The target is the exodeoxyribonuclease 7 small subunit from Succinivibrionaceae.

Target sequence, numbered sequentially along the chain: MSDNKMHSLEERFAQLQEIISKLEQGNLSLDESIEAYTAGMKLAASCRSTLDEMQAKVQAAREQAQVVTATNAPSGTNQ
Starting binder, a nanobody, also numbered sequentially: QVQLQESGGGLVQPGGSLRLSCAASGTIYKKATRGWYRQAPGKERELVASIMIFRITEYAESVEGRFTISRDNVKNTLYLQMNSLKPEDTAMYYCRDERYDSWGQGTQVTVSS

Predicted starting complex, target first:
């Protein structure tokens, strides 16, 4: 079972794909197309924000692992 | 141009429920993105939930599963059903129409034992 953040990201991608499909169908009025484009931009920004949070968590976990490894390693070469 | 009026706030015990309403009048586009935002004392206003075209919804992580946004395009009214309320949900709740960048005056929700 994926955590809430991964599940929510997948849902947002599916919603983005739905918006793109409706825009490509060509059945939207001008006003509807503006709203769909705006909704797509908001969803894309939300996806980027979630991805940035995940990258920060991965980076923090890598830095934690490196600290543990460096503390236990027989020699720490910093070059 | 669009006028927004919130109602339905009040005092409720933890675990309780409230339903907020936001009636729209004036210049209305029924498919505009609308949302609920909240601001607790000493905090910045934050998005709680929004509803977009094609009934696409978005929720803040802290309220997902407990709150439901919906709208009635015949009555031009936006709703927020709030279940399993917690003290940290205490805030002034604002309705926003994002097409016209318009805000209501807010309705207070207070959750306390």
């Amino acid at each position: 079972m994926s955590d809430n953040k991964m599940h929510s990201l997948e849902e947002r991608f599916a919603q983005l794909q739905e918006i793109i499909s409706k825009l490509e169908q060509g059945n939207l009025s001008l006003d509807e197309s503006i709203e769909a484009y705006t909704a797509g931009m908001k969803l894309a920004a939300s996806c980027r924000s979630t991805l940035d949070e995940m990258q920060a968590k991965v980076q923090a976990a890598r830095e934690q692992a490196q600290v543990v490894t460096a503390t236990n390693a027989p020699s720490g070469t910093n070059q | 141009q669009v006028q927004l009026q919130e109602s339905g706030g009040g005092l409720v015990q933890p675990g309780g429920s409230l339903r907020l309403s936001c009636a729209a009048s004036g210049t209305i586009y029924k498919k505009a993105t609308r949302g609920w935002y909240r601001q607790a004392p000493g905090k910045e206003r934050e998005l709680v939930a929004s509803i977009m075209i094609f009934r696409i919804t978005e929720y803040a992580e802290s309220v997902e599963g407990r709150f439901t946004i919906s709208r009635d395009n015949v009555k031009n009214t936006l709703y927020l059903q709030m279940n399993s309320l917690k003290p940290e949900d205490t805030a002034m709740y604002y309705c926003r129409d994002e097409r016209y960048d318009s805000w209501g005056q807010g309705t207070q929700v207070t959750v306390s034992s």

The structures here are computed, and each verdict on binding comes from interface scores on those predicted structures, not from measurement.

The first design makes the edit Ala32Phe, in CDR1, with the starting binder as the reference. What Ala32Phe produces, where the target is concerned, is predicted to be weaker binding. In the reference, Ala32 makes only slight contact with the target's Glu35. Phe32 reaches further, lying against Asp31 and Glu35, while the binder's Tyr29 loses its packing on Glu35. A likely reason is that a large nonpolar ring gains little from two acidic neighbors. The starting binder remains the reference.

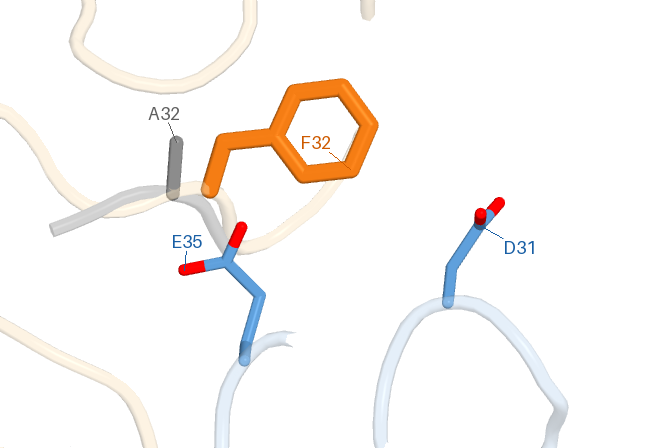
Close-up of Ala32Phe, with the old side chain in gray, the new one in orange and the target's Asp31 and Glu35 in blue. Each close-up shows one of several predicted models, with close polar atoms joined by dashes; the text follows the consensus of the predictions, so the two can differ.

The next design makes the edit Tyr29Ile, also in CDR1. Taken on its own, Tyr29Ile is predicted to favor binding. Tyr29 packs on the target's Asp31 and Glu35, and its side chain hydrogen-bonds to the backbone of Glu32. Ile29 keeps only the packing on Asp31. Elsewhere, the binder's Ile56 gains packing on Leu43, and its Glu64 no longer sits near the like-charged Glu11 of the target. These two changes may outweigh the lost hydrogen bond, though the contacts do not settle it. Tyr29Ile is carried forward into the reference.

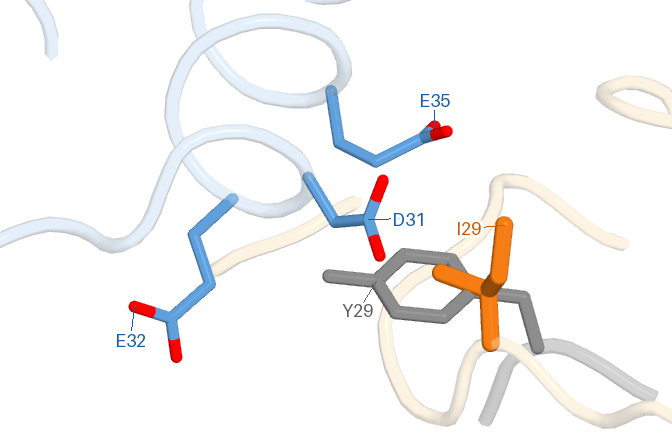
Close-up of Tyr29Ile, with the target's Asp31, Glu32 and Glu35.

On this reference, the next design makes the edit Lys31Pro, in CDR1. Lys31Pro likely makes the binder, relative to the reference, a looser one. Lys31 forms a salt bridge with the target's Glu32. Pro31 instead packs against Asp31, Glu32 and Glu35. The neighboring Lys30 picks up packing and a salt bridge with Asp31, but Ile29 loses its packing on that same residue. The inferred cost is that an uncharged, nonpolar side chain now faces three acidic ones. The reference keeps Lys31.

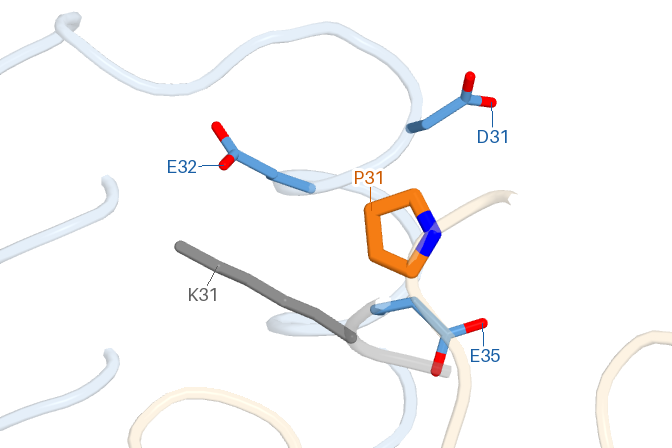
Close-up of Lys31Pro, with the target's Asp31, Glu32 and Glu35.

The next design returns to CDR1 position 29 with the edit Ile29Leu. The affinity of the Ile29Leu variant for the target is estimated to be lower than that of the reference. Ile29 packs on the target's Asp31, whereas Leu29 only grazes it. The two side chains are equally nonpolar and have the same number of atoms, so the difference probably lies in their shape: isoleucine branches closer to the backbone. The reference keeps Ile29.

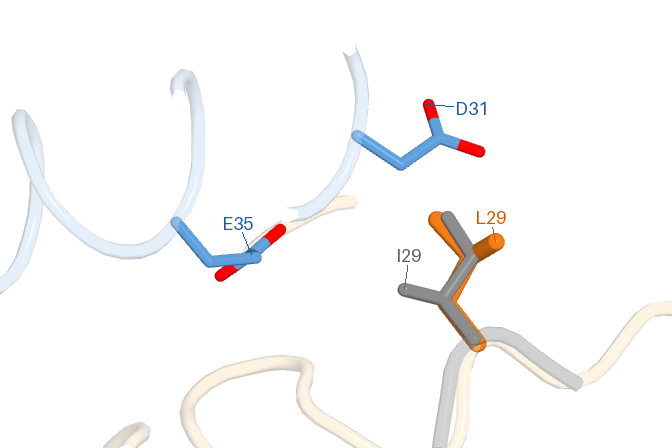
Close-up of Ile29Leu, with the target's Asp31 and Glu35.

In CDR3, the next design makes the edit Arg99Phe. Arg99Phe is likely a large setback. In the reference, Arg99 forms salt bridges with the target's Asp31 and Glu35 and also packs on Ile34. Phe99 retains only a faint contact with Glu35. The most plausible reason is the loss of positive charge: phenylalanine cannot pair with either acid, and here it does not make up for that with packing of its own. The reference keeps Arg99.

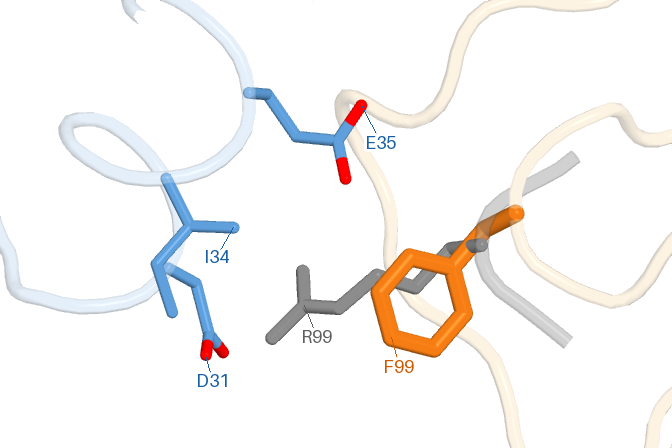
Close-up of Arg99Phe, with the target's Asp31, Ile34 and Glu35.

The next design makes the edit Glu98Tyr, beside Arg99 in CDR3. When Glu98Tyr is introduced into the reference, binding to the target is predicted to be essentially unchanged. Glu98 forms a salt bridge with the target's Lys42, and Tyr98 packs on that lysine instead. Around it, Thr33 gains packing on Lys42 and Met52 on Leu43, while Ile29 shifts its packing from Asp31 to Glu35. The new packing may roughly offset the lost charge pair. The reference keeps Glu98.

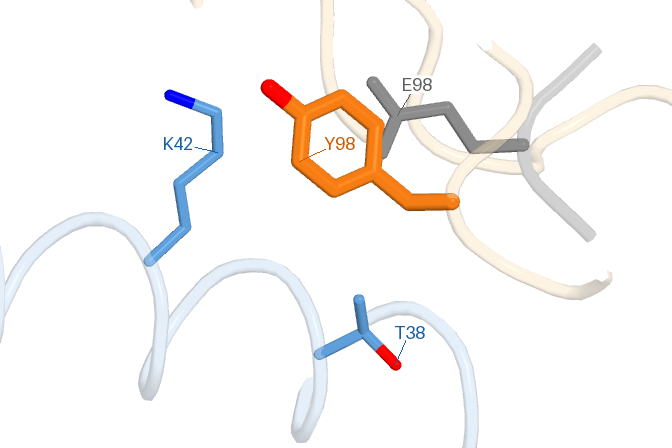
Close-up of Glu98Tyr, with the target's Thr38 and Lys42.

The next design makes the edit Ile53Leu, in CDR2. What Ile53Leu produces, where the target is concerned, is predicted to be far weaker binding. Ile53 packs on the target's Glu32, Glu35 and Ala36. With Leu53, the prediction does not settle on a reliable placement of the binder, so there are no new contacts to compare. Such a strong effect from so conservative an edit is hard to explain; the side chain's shape may matter, as leucine is no less nonpolar. The reference keeps Ile53.

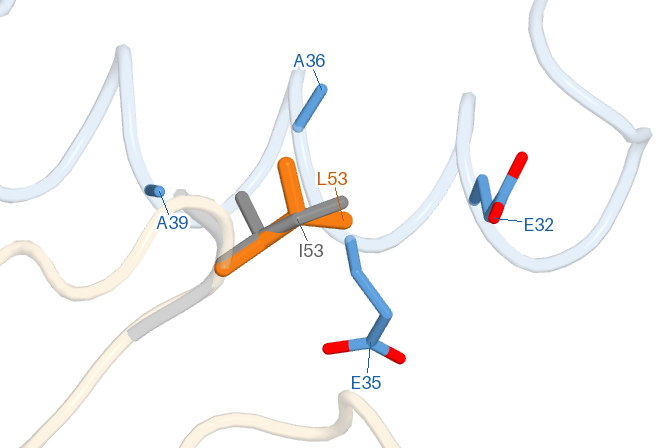
Close-up of Ile53Leu, with the target's Glu32, Glu35, Ala36 and Ala39.

The next design makes the edit Glu58Phe, near the end of CDR2. Taken on its own, Glu58Phe is predicted to favor binding. Glu58 has no lasting contact with the target in the reference. Phe58 packs on Arg12, Lys42, Leu43 and Ser46. Met52 also gains packing on Thr38, Thr33 gains a hydrogen bond to Glu35, and the backbone of Thr57 gains one to Arg12, while Phe54 loses its packing on Ala36. A large aromatic side chain probably fills space that the glutamate leaves unused. Glu58Phe is carried forward, joining Tyr29Ile in the reference.

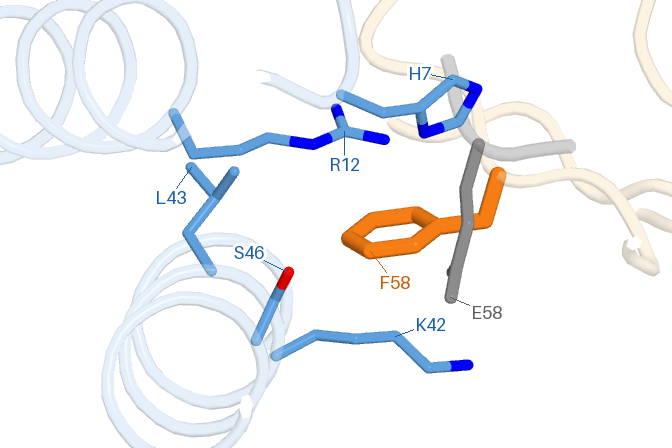
Close-up of Glu58Phe, with the target's His7, Arg12, Lys42, Leu43 and Ser46.

Next to Phe58, the next design makes the edit Tyr59Trp. Tyr59Trp likely makes the binder, relative to the reference, a looser one. Tyr59 has no lasting contact with the target. Trp59 packs on Lys5, Met6 and His7, and the backbones of Trp59 and Lys5 hydrogen-bond. Phe54 regains Ala36, but Phe58 loses Arg12 and Ser46, and Thr57 loses its hydrogen bond to Arg12. The bulkier ring may win its own contacts at the expense of its neighbors'. The reference keeps Tyr59.

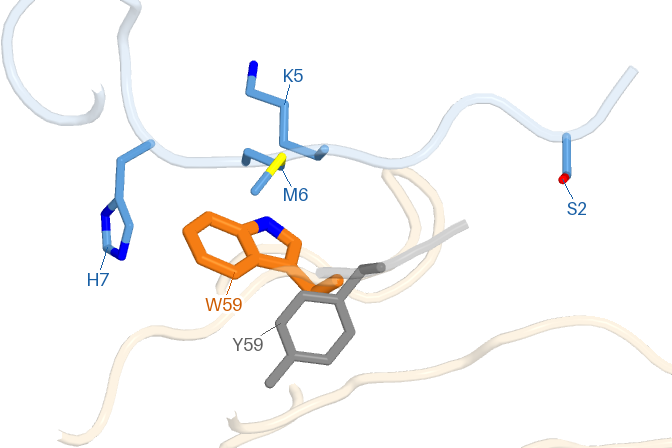
Close-up of Tyr59Trp, with the target's Ser2, Lys5, Met6 and His7.

The next design tries the same position with the edit Tyr59His. The affinity of the Tyr59His variant for the target is estimated to be lower than that of the reference. Neither Tyr59 nor His59 makes lasting contact with the target, so any effect must be indirect. Phe54 gains packing on Ala36, but Met52 loses Thr38, and Phe58 loses Lys42 and Leu43. As with tryptophan, part of the Phe58 packing is given up, which may be why the prediction falls. The reference keeps Tyr59.

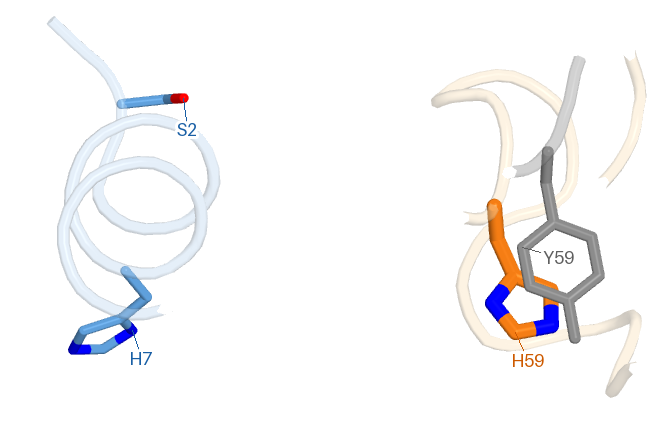
Close-up of Tyr59His, with the target's Ser2 and His7.

Back in CDR1, the next design makes the edit Lys31Gly. Lys31Gly is likely an improvement. In the current reference, Lys31 touches Glu32 and Glu35 only lightly, and Gly31 keeps just a slight contact with Glu35. The neighboring Lys30 gains both packing and a salt bridge with Glu32, while Phe58 loses its packing on Ser46. Lys30 may thus take over the charge pairing, and glycine, unlike the proline tried earlier, sets no nonpolar side chain against the acids. Lys31Gly is carried forward, joining Tyr29Ile and Glu58Phe in the reference.

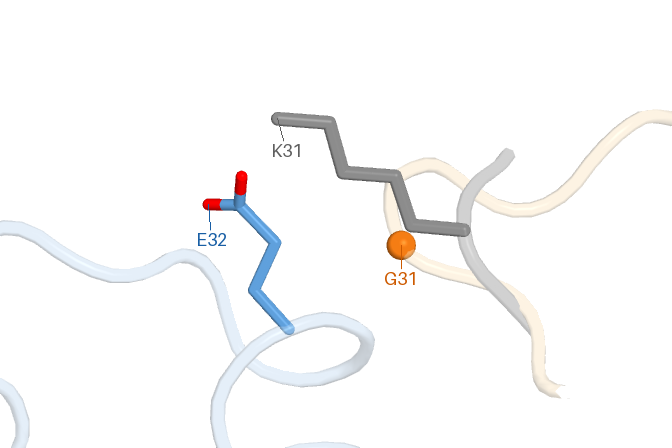
Close-up of Lys31Gly, with the target's Glu32.

In CDR2, the next design makes the edit Phe54Tyr. When Phe54Tyr is introduced into the reference, binding to the target is predicted to be essentially unchanged. Phe54 packs on the target's Ile19, Lys22 and Leu28. Tyr54 holds on to Ile19 and Lys22 but loses Leu28. Both side chains are aromatic and similar in size, which probably explains why the added hydroxyl costs so little. The reference keeps Phe54.

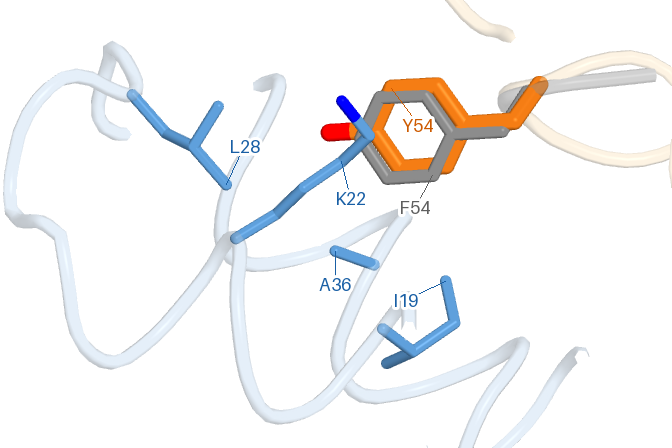
Close-up of Phe54Tyr, with the target's Ile19, Lys22, Leu28 and Ala36.

The next design makes the edit Lys30Arg, in CDR1. What Lys30Arg produces, where the target is concerned, is predicted to be essentially unaltered binding. Lys30 packs on the target's Glu32 and forms a salt bridge with it, and Arg30 does exactly the same. Both side chains are long and positively charged, so either one can presumably answer the glutamate. The reference keeps Lys30.

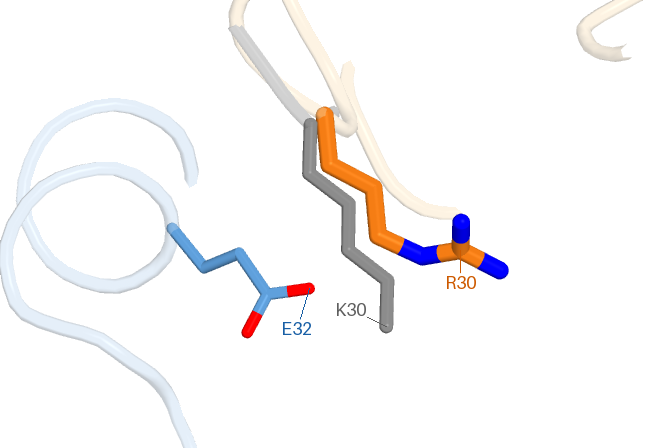
Close-up of Lys30Arg, with the target's Glu32.

In CDR3, the next design makes the edit Tyr100Arg. Taken on its own, Tyr100Arg is predicted to be binding-neutral. Neither Tyr100 nor Arg100 makes lasting contact with the target. The one recorded change is next door, where the side chain of Arg99 loses its hydrogen bond to the backbone of Asp31. Because position 100 does not itself engage the target, a swap there probably has little to gain or lose. The reference keeps Tyr100.

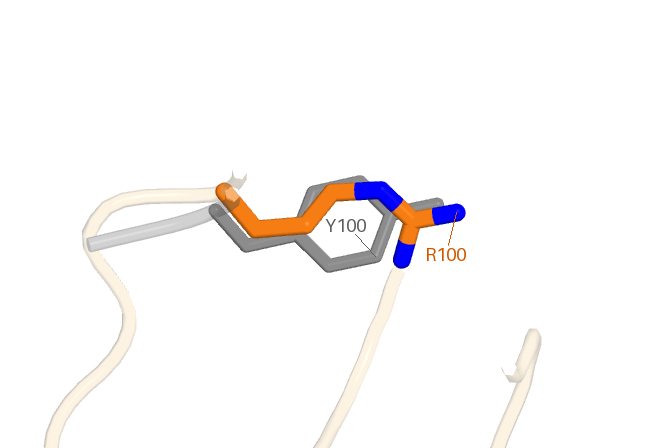
Close-up of Tyr100Arg, where no target residue is close enough to be drawn.

The next design revisits CDR1 position 32 with the edit Ala32Gly. Ala32Gly likely makes the binder, relative to the reference, a looser one. Ala32 makes slight contact with the target's Glu35, and so does Gly32; no other contact changes. The contacts therefore do not explain the result. The reference keeps Ala32.

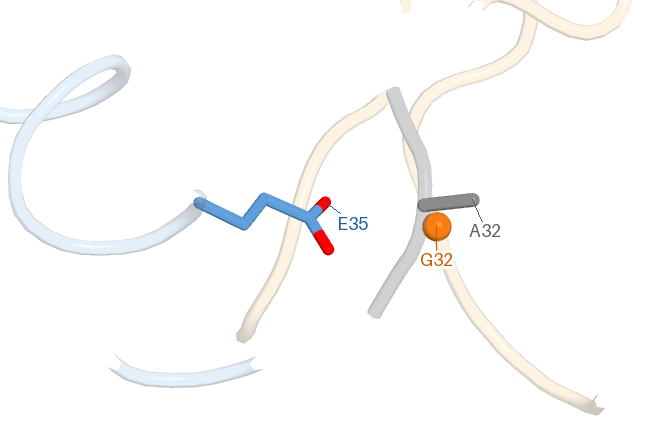
Close-up of Ala32Gly, with the target's Glu35.

In CDR2, the next design makes the edit Ile56Tyr. The affinity of the Ile56Tyr variant for the target is estimated to be lower than that of the reference. Ile56 packs on the target's Gln15, Ile19 and Leu43. Tyr56 keeps all three and adds a hydrogen bond to Glu18. Thr33 gains packing on Lys42, and Glu98 a salt bridge with it. Against this, Lys30 loses packing on Glu32, Met52 on Thr38 and Phe58 on Lys42. The larger side chain may disturb packing around it. The reference keeps Ile56.

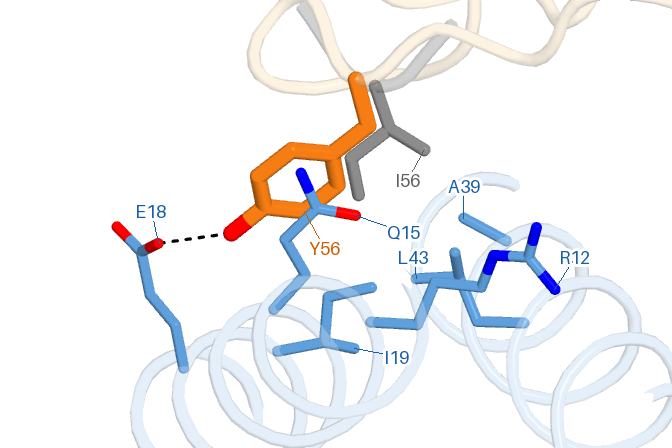
Close-up of Ile56Tyr, with the target's Arg12, Gln15, Glu18, Ile19, Ala39 and Leu43.

The next design makes the edit Ile53Leu again, now on a reference that also carries Glu58Phe and Lys31Gly. Ile53Leu is likely a setback. This time the binder is placed reliably, and Leu53 packs on the same target residues as Ile53: Glu32, Glu35 and Ala36. Phe58 gains packing on Ser46, while Lys30 loses its packing on Glu32. With so little changed, the contacts offer only a weak explanation, though side-chain shape again remains a possible factor. The reference keeps Ile53.

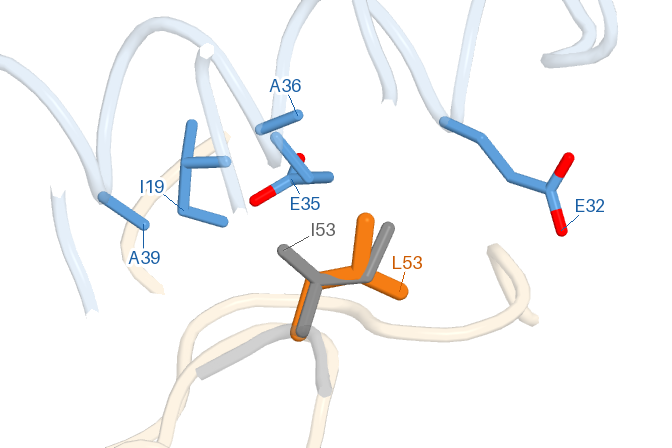
Close-up of Ile53Leu on the later reference, with the target's Ile19, Glu32, Glu35, Ala36 and Ala39.

The best design overall is therefore the starting binder with Tyr29Ile, Glu58Phe and Lys31Gly, and its binding is predicted to be far stronger than that of the starting binder.

Final sequence: QVQLQESGGGLVQPGGSLRLSCAASGTIIKGATRGWYRQAPGKERELVASIMIFRITFYAESVEGRFTISRDNVKNTLYLQMNSLKPEDTAMYYCRDERYDSWGQGTQVTVSS

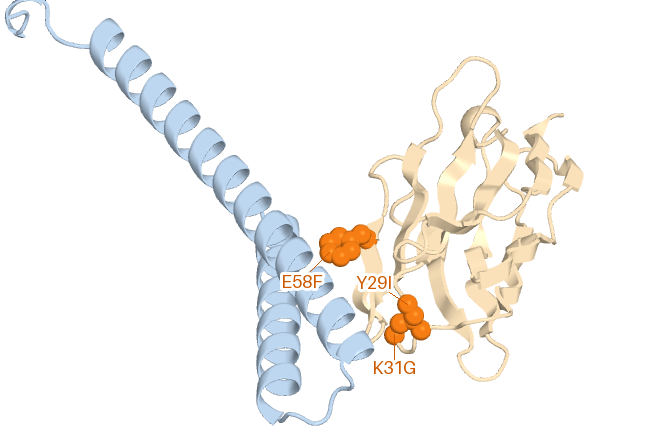
The whole final complex, with the target in pale blue, the binder in pale orange and the side chains that differ from the start as orange spheres.

This target offers a binder an acidic patch, Asp31, Glu32 and Glu35, beside a more nonpolar stretch that includes Ile19, Leu28, Ala36, Ala39 and Leu43. For the patch, the predictions favor positive charge: arginine at position 99, whose replacement by phenylalanine is costly, and lysine or arginine at position 30. For the nonpolar stretch they favor isoleucine at 53 and 56, phenylalanine or tyrosine at 54, and phenylalanine at 58, which also packs on Arg12 and Lys42. Met52 adds packing there but is never varied.

Size and shape matter as well as polarity. Isoleucine is favored over both tyrosine and leucine at 29, and over leucine at 53 on two different references. At 31, glycine is favored over lysine, and lysine over proline, though these comparisons come from different references. At 32, alanine is favored over both phenylalanine and glycine. Tyr59 is best kept even though it makes no lasting contact, since both replacements tried are predicted to weaken binding. Positions 98 and 100 tolerate the single edits tried.

What the predictions advise against is giving up the charge at 99, setting bulky or rigid nonpolar groups against the acids at 31 and 32, and assuming that added contacts mean tighter binding: Tyr59Trp and Ile56Tyr both gain contacts of their own and are still predicted to bind less well.